Mutating a minibinder against an acetolactate synthase subunit

The starting design is a 76-residue minibinder that lays its beta sheet across helices of the putative acetolactate synthase small subunit from Mycobacterium tuberculosis. All structures here, and all verdicts on binding, are computed rather than measured.

Target: MSPKTHTLSVLVEDKPGVLARVAALFSRRGFNIESLAVGATECKDRSRMTIVVSAEDTPLEQITKQLNKLINVIKIVEQDDEHSVSRELALIKVQADAGSRSQVIEAVNLFRANVIDVSPESLTVEATGNRGKLEALLRVLEPFGIREIAQSGMVSLSRGPRGIGTAK

Starting design: SPRGIKPTVKVSNGYKRDQGMVRRIAEDIADEWAPPGADVEILVIRLAEDEVQVIHMDRKTDEVLVVFLDLRDYRN

Predicted structure:
């Protein structure tokens, strides 16, 4: 049975080396980080990390306890798919000659994505969505030939009115 | 359909052969995949003479199902 995918939100003080220390805990335990995004928050001097990992429940609980012991880690929340919203941005360079261009554009329109660059042999597509939607878009575009992809990393928030800083 | 909302099916590339069959297959897949009352948009892209991909998008949830079909499996 495959390990489950877990999404963690980690709120940290914006101090030198904090991001490296968080990442090192995952690396030392051999976890595969599938996605990592870091950005500013509504609070000055705080950053939020969204970390997507594949892990069994017990190893994940152990690393979460270790993360909570780091001096600059303020809060850790595991994001539940049902009670959270998640988005990632992808830029996808797709082969699109005269014979295939219209089909690529139709796929882009179905996914409500955007063409942001046009050349004689390719289109660059900007798409935003959850993991399932972006994975599906990539599968749809693959038969045309994908030349390169750049992804931002997943960000996630809990649904409802409470923020991570006010949660237990 | 027991869904109450007829899915919108679009077949790309203007290819007219097999359109009726492909449309029916796409609608059948949508009926099995989507919950009752779902608003499903369907795009069919022909990849080769006998090969299509069928993309189902639930407009309310953004859930997506992609199916690759060999049309020879359906002609006999």

Residues numbered above 100 belong to the target, and the rest to the binder. The binder's L43 and I45 on strand 2, with I55 and M57 on strand 3, cover a hydrophobic patch formed by A107, L110, F111, V140 and F144. Nearby, D62 on strand 4 makes salt bridges with R112 and K133. Each design is compared with its parent, the best design so far.

1. Three mutations come together: Q to M at position 53, R to L at position 59 and V to P at position 64. Predicted affinity is higher, and this becomes the parent. On strand 3, M53 stays against V140 but gives up a hydrogen bond to its backbone. L59 removes a positive loop charge beside R112, plausibly easing repulsion, while P64 on strand 4 adds K133 to its contacts with F111 and A136. No single mutation can take the credit.

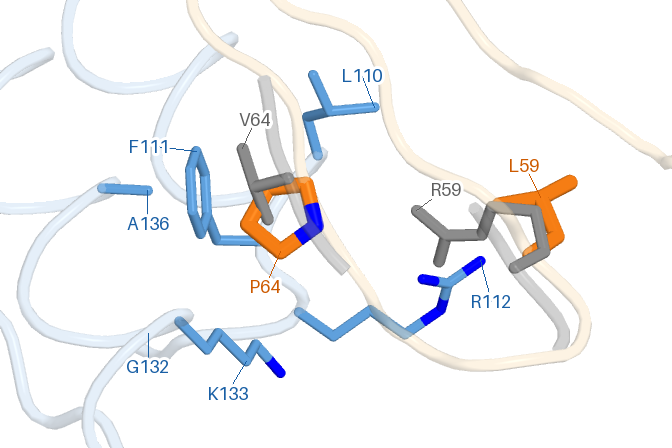
V to P at position 64 and R to L at position 59 near L110, F111, R112, K133 and A136, with old side chains gray, new ones orange and target residues blue. Each close-up shows one of several predicted models, with close polar atoms joined by dashes; the text counts only contacts that most of the models share.

2. Changing N to K at position 13 and D to N at position 58 leaves predicted affinity about the same, so the parent stays. Loop position 13 loses a faint contact with Q103, and N58 on strand 3 only grazes R112.

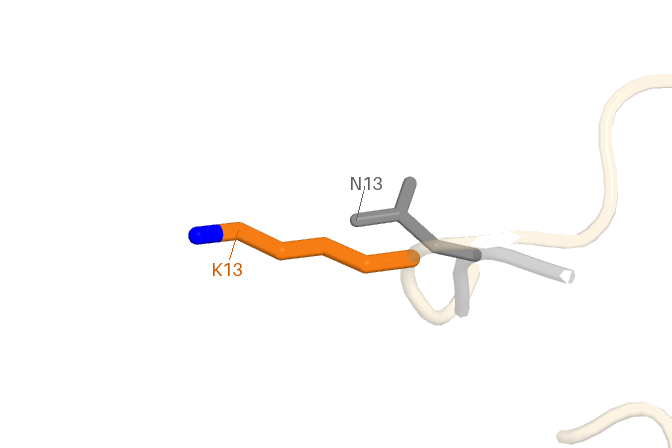
N to K at position 13, with no target residue close enough to draw.

3. With K to Y at position 10 and I to F at position 55, the design comes out far behind in the prediction. In the parent, K10 on strand 1 pairs with E106, and I55 nestles against L110, F111 and V140. A ring may be too bulky at 55, but there is no reliable model of the new complex to check.

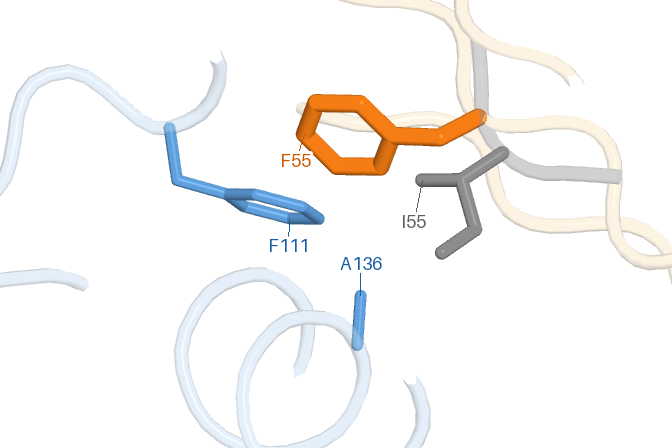
I to F at position 55 near F111 and A136, with the parent overlaid on the new pose.

4. Pairing I to T at position 55 with D to N at position 58 is expected to hurt. Threonine keeps isoleucine's partners but brings a hydroxyl among hydrophobic groups, while N58 brushes R112. Elsewhere, K10 loses its salt bridge and F68 leaves P143, so the cause is hard to place.

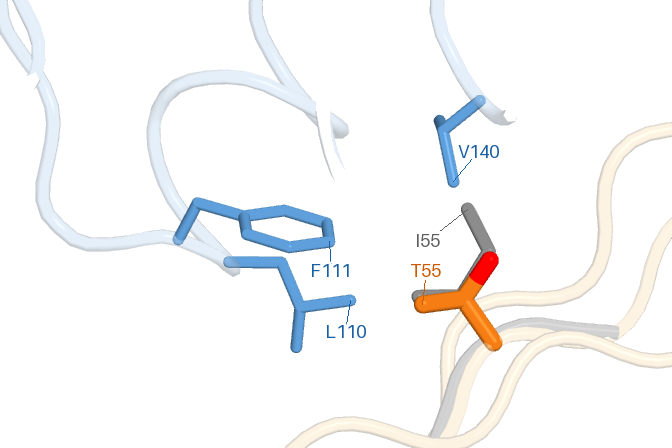
I to T at position 55 beside L110, F111 and V140.

5. On its own, K to N at position 10 comes out level in the prediction and is not kept. The salt bridge to E106 disappears, suggesting that it contributes little, as is common for charge pairs exposed to water.

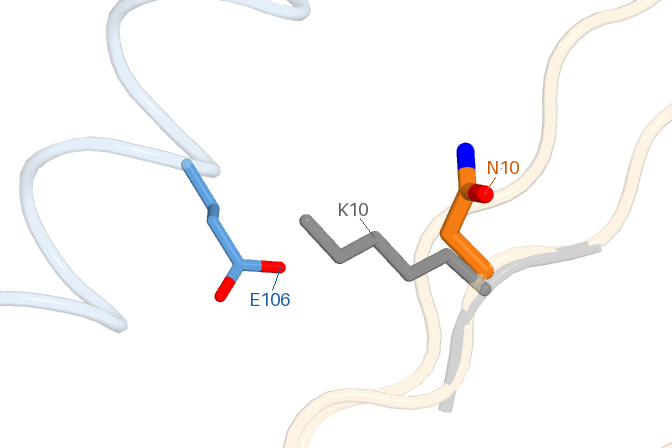
K to N at position 10, shown with the target's E106.

6. Predicted affinity is lower with I to F at position 45. The ring retains Q103 and F144 and also reaches A107, but L43 loses A107 and F68 loses P143. The extra bulk seems to disturb packing elsewhere on the sheet.

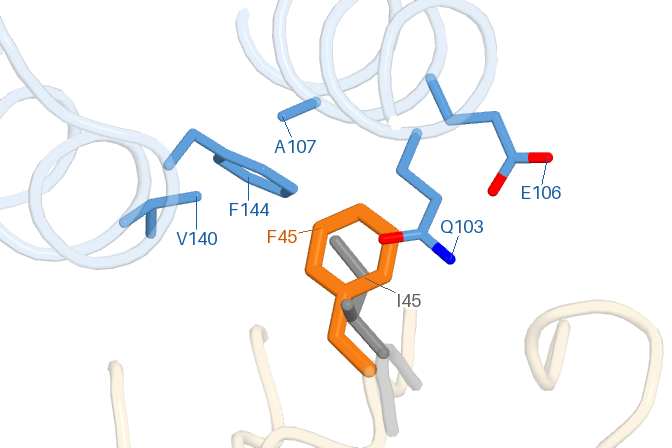
I to F at position 45 among Q103, E106, A107, V140 and F144.

7. Together, M to V at position 53 and I to W at position 55 are expected to hurt badly. Both parent residues rest on V140, and the mutant cannot be placed on the target with confidence. Tryptophan may overfill the space at 55, though the shorter valine could also contribute.

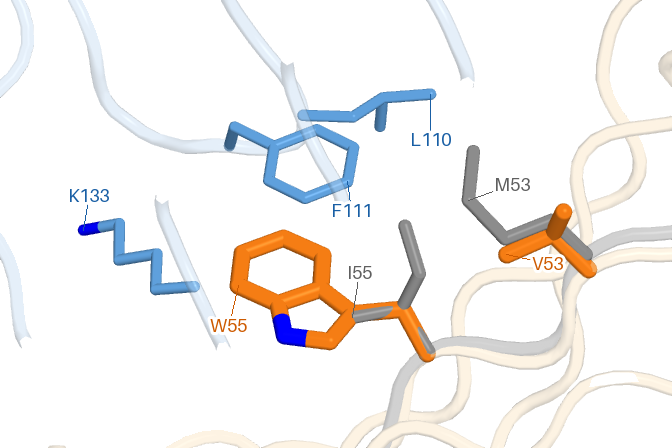
I to W at position 55 and M to V at position 53, with L110, F111 and K133 and the parent overlaid on the new pose.

8. This design combines M to Y at position 57 with D to Q at position 62, and falls behind in the prediction. Tyrosine keeps methionine's contacts with L110 and F111 and adds a hydrogen bond to K133. Neutral Q62, however, forfeits the salt bridges to R112 and K133, which may outweigh that gain.

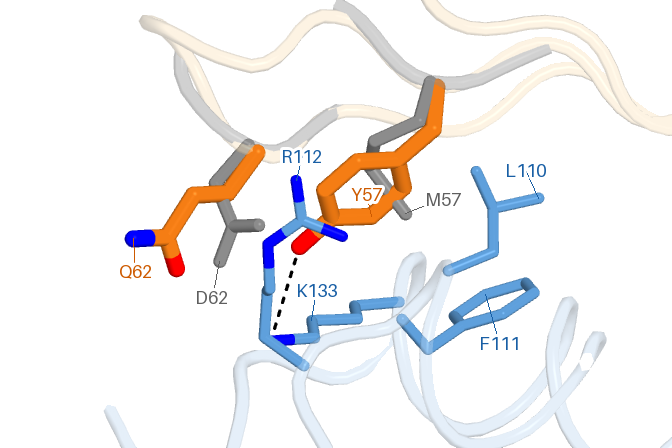
M to Y at position 57 and D to Q at position 62 beside L110, F111, R112 and K133.

9. The mutations are L to V at position 43, I to Q at position 55 and L to Y at position 59. Predicted affinity is far lower, and no dependable pose emerges. The parent's L43 lies against E106, A107 and L110, whereas L59 only skims R112. Shortening 43 while making 55 polar plausibly weakens the hydrophobic center.

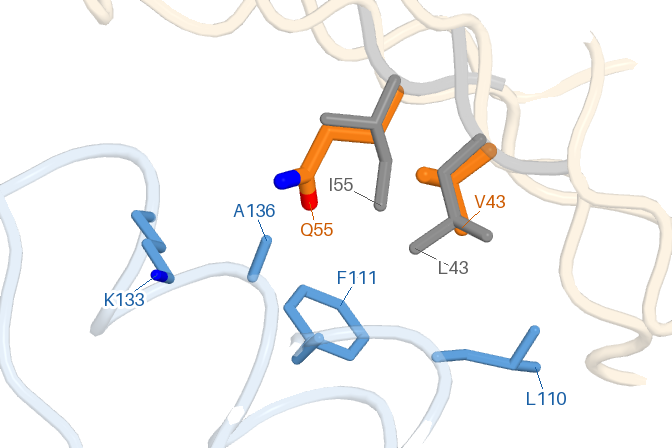
I to Q at position 55 and L to V at position 43, with L110, F111, K133 and A136 and the parent overlaid on the new pose.

10. Swapping I to L at position 45 is expected to hurt. Leucine touches the same Q103 and F144, so the local contacts do not explain the result. Since phenylalanine also falls behind, isoleucine's beta-branched shape, well suited to strands, may matter here.

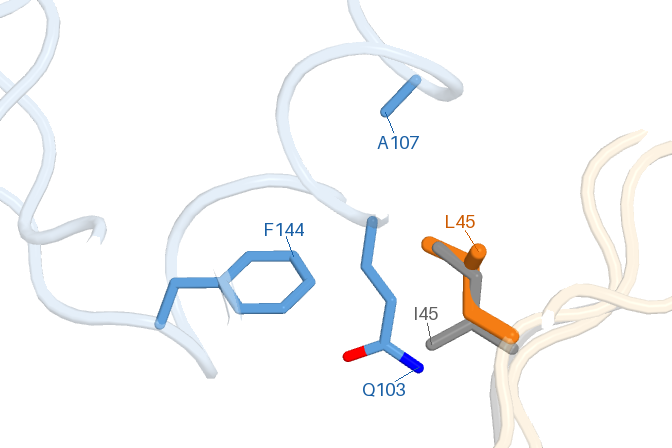
I to L at position 45 beside Q103, A107 and F144.

11. Combining I to N at position 45 with M to Y at position 57 puts the design far behind in the prediction. The binder sits differently: N45 meets L110 instead of Q103 and F144, while Y57 leans on R112 and hydrogen bonds to the backbone of L110 and F111. These polar contacts appear to be a poor trade for the original hydrophobic packing.

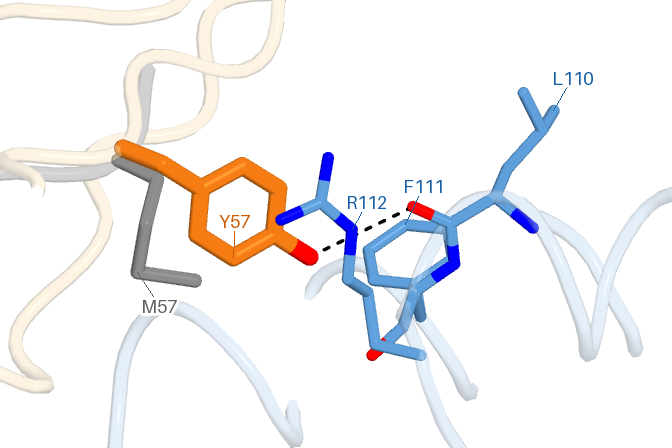
M to Y at position 57 near L110, F111 and R112, with the parent overlaid on the new pose.

12. With K to R at position 10 and I to T at position 55, predicted affinity hardly moves, and the parent stands. R10 only grazes E106, T55 keeps L110, F111 and V140, and F68 again leaves P143. Threonine, beta-branched like isoleucine, seems tolerable in this pairing, so design 4 cannot safely be blamed on it alone.

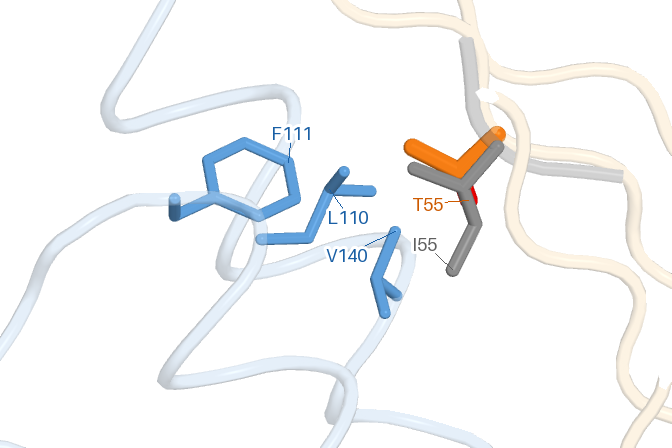
I to T at position 55, shown with L110, F111 and V140.

13. Mutating R to K at position 3 and P to I at position 7 is expected to help slightly, and both carry forward. Neither loop position 3 nor position 7 on strand 1 holds a target contact before or after. Replacing proline might steady the strand, but the contacts offer no explanation.

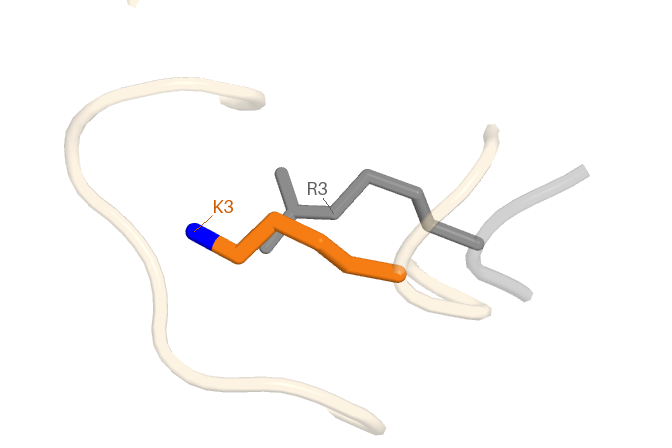
R to K at position 3, with no target residue near enough to show.

14. A design with E to R at position 27, P to D at position 36 and P to A at position 64 comes out about even in the prediction and is set aside. Positions 27, in the helix, and 36, in a loop, have no lasting target contact. A64 keeps F111 but releases K133 and A136, and D62 loses its bridge to R112. New contacts from V66 and F68 to R139 may compensate.

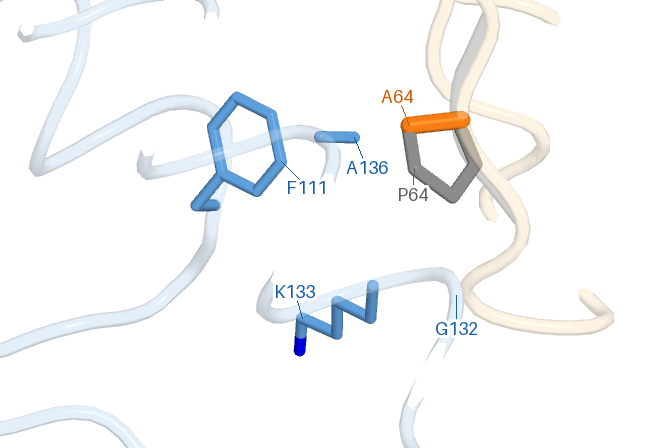
P to A at position 64 beside F111, G132, K133 and A136.

15. Predicted affinity is slightly higher with V to F at position 11, making this the new parent. On strand 1, where valine has no steady contact, the ring just brushes E106. The benefit may be indirect, since N13 gains a backbone hydrogen bond to E106 and F68 settles against R139.

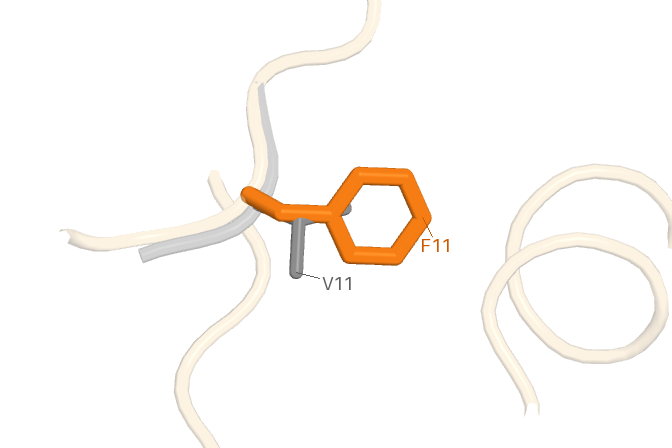
V to F at position 11, with no target residue within drawing range.

16. Changing L to V at position 43 and M to R at position 53 gives much lower predicted affinity. V43 touches L110 instead of E106 and A107, and R53 trades packing against V140 for a hydrogen bond to the R139 backbone. Lost hydrophobic contact is a likely cause, which new contacts with Q103 do not offset.

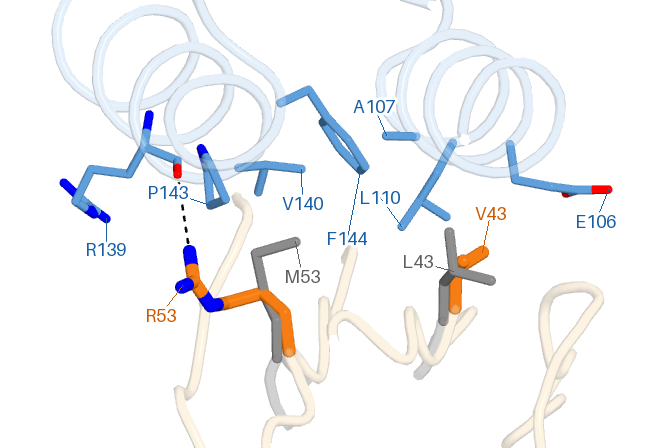
M to R at position 53 and L to V at position 43, with target residues including E106, A107, L110, R139 and V140.

17. Introducing L to H at position 43, I to T at position 45 and L to W at position 59 is expected to hurt greatly. The modelled placement is too uncertain to interpret. The mutations make strand 2 more polar where it faces A107 and F144, and add bulk where the parent's L59 has a backbone hydrogen bond to R112. Any of them could be responsible.

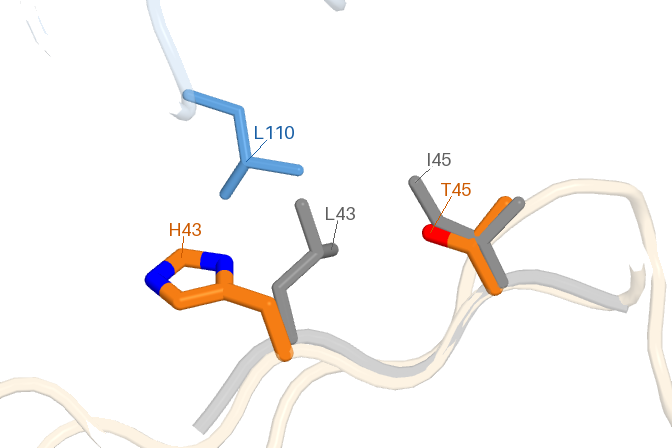
L to H at position 43 and I to T at position 45, with L110 and the parent overlaid on the new pose.

18. With K to Y at position 10, E to L at position 41 and D to G at position 62, the design lands far behind in the prediction, without a trustworthy pose. In this parent, K10 has no stable contact, E41 on strand 2 rests against L110, and D62 bridges R112 and K133. Glycine removes that charge pairing and may loosen strand 4, though its effect is not isolated.

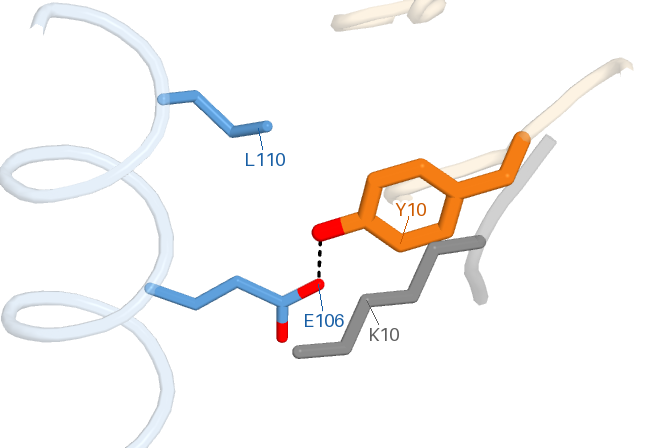
K to Y at position 10, shown with E106 and L110.

Design 15 is the best overall, with predicted affinity far higher than at the start. It carries M53, L59 and P64 from design 1, K3 and I7 from design 13, and F11.

Final design: SPKGIKITVKFSNGYKRDQGMVRRIAEDIADEWAPPGADVEILVIRLAEDEVMVIHMDLKTDEPLVVFLDLRDYRN

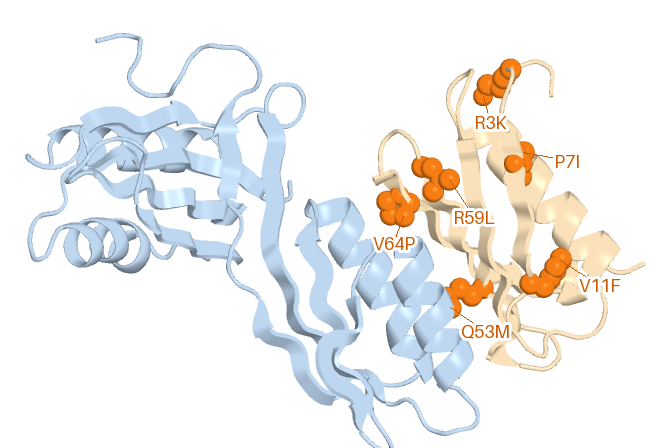
The final complex, with the target pale blue, the binder pale orange and side chains that differ from the start as orange spheres.

Against this target, the predictions favor a sheet of medium-sized hydrophobic side chains: L43 against A107, I45 against F144, M53 and I55 over V140, and I55 and M57 over L110 and F111. P64, V66 and F68 extend that surface toward A136, R139 and P143. Shape appears to count, since isoleucine outperforms both leucine and phenylalanine at 45. Beside the target's R112 and K133, the favored designs carry an acid at 62 and an uncharged residue at 59, while the salt bridge from position 10 looks dispensable.

The evidence on what else to avoid comes from combined mutations, so it is less certain. The predictions disfavor designs with an aromatic ring or glutamine at 55, valine or histidine at 43, a polar residue at 45, arginine at 53, tyrosine at 57, or no negative charge at 62.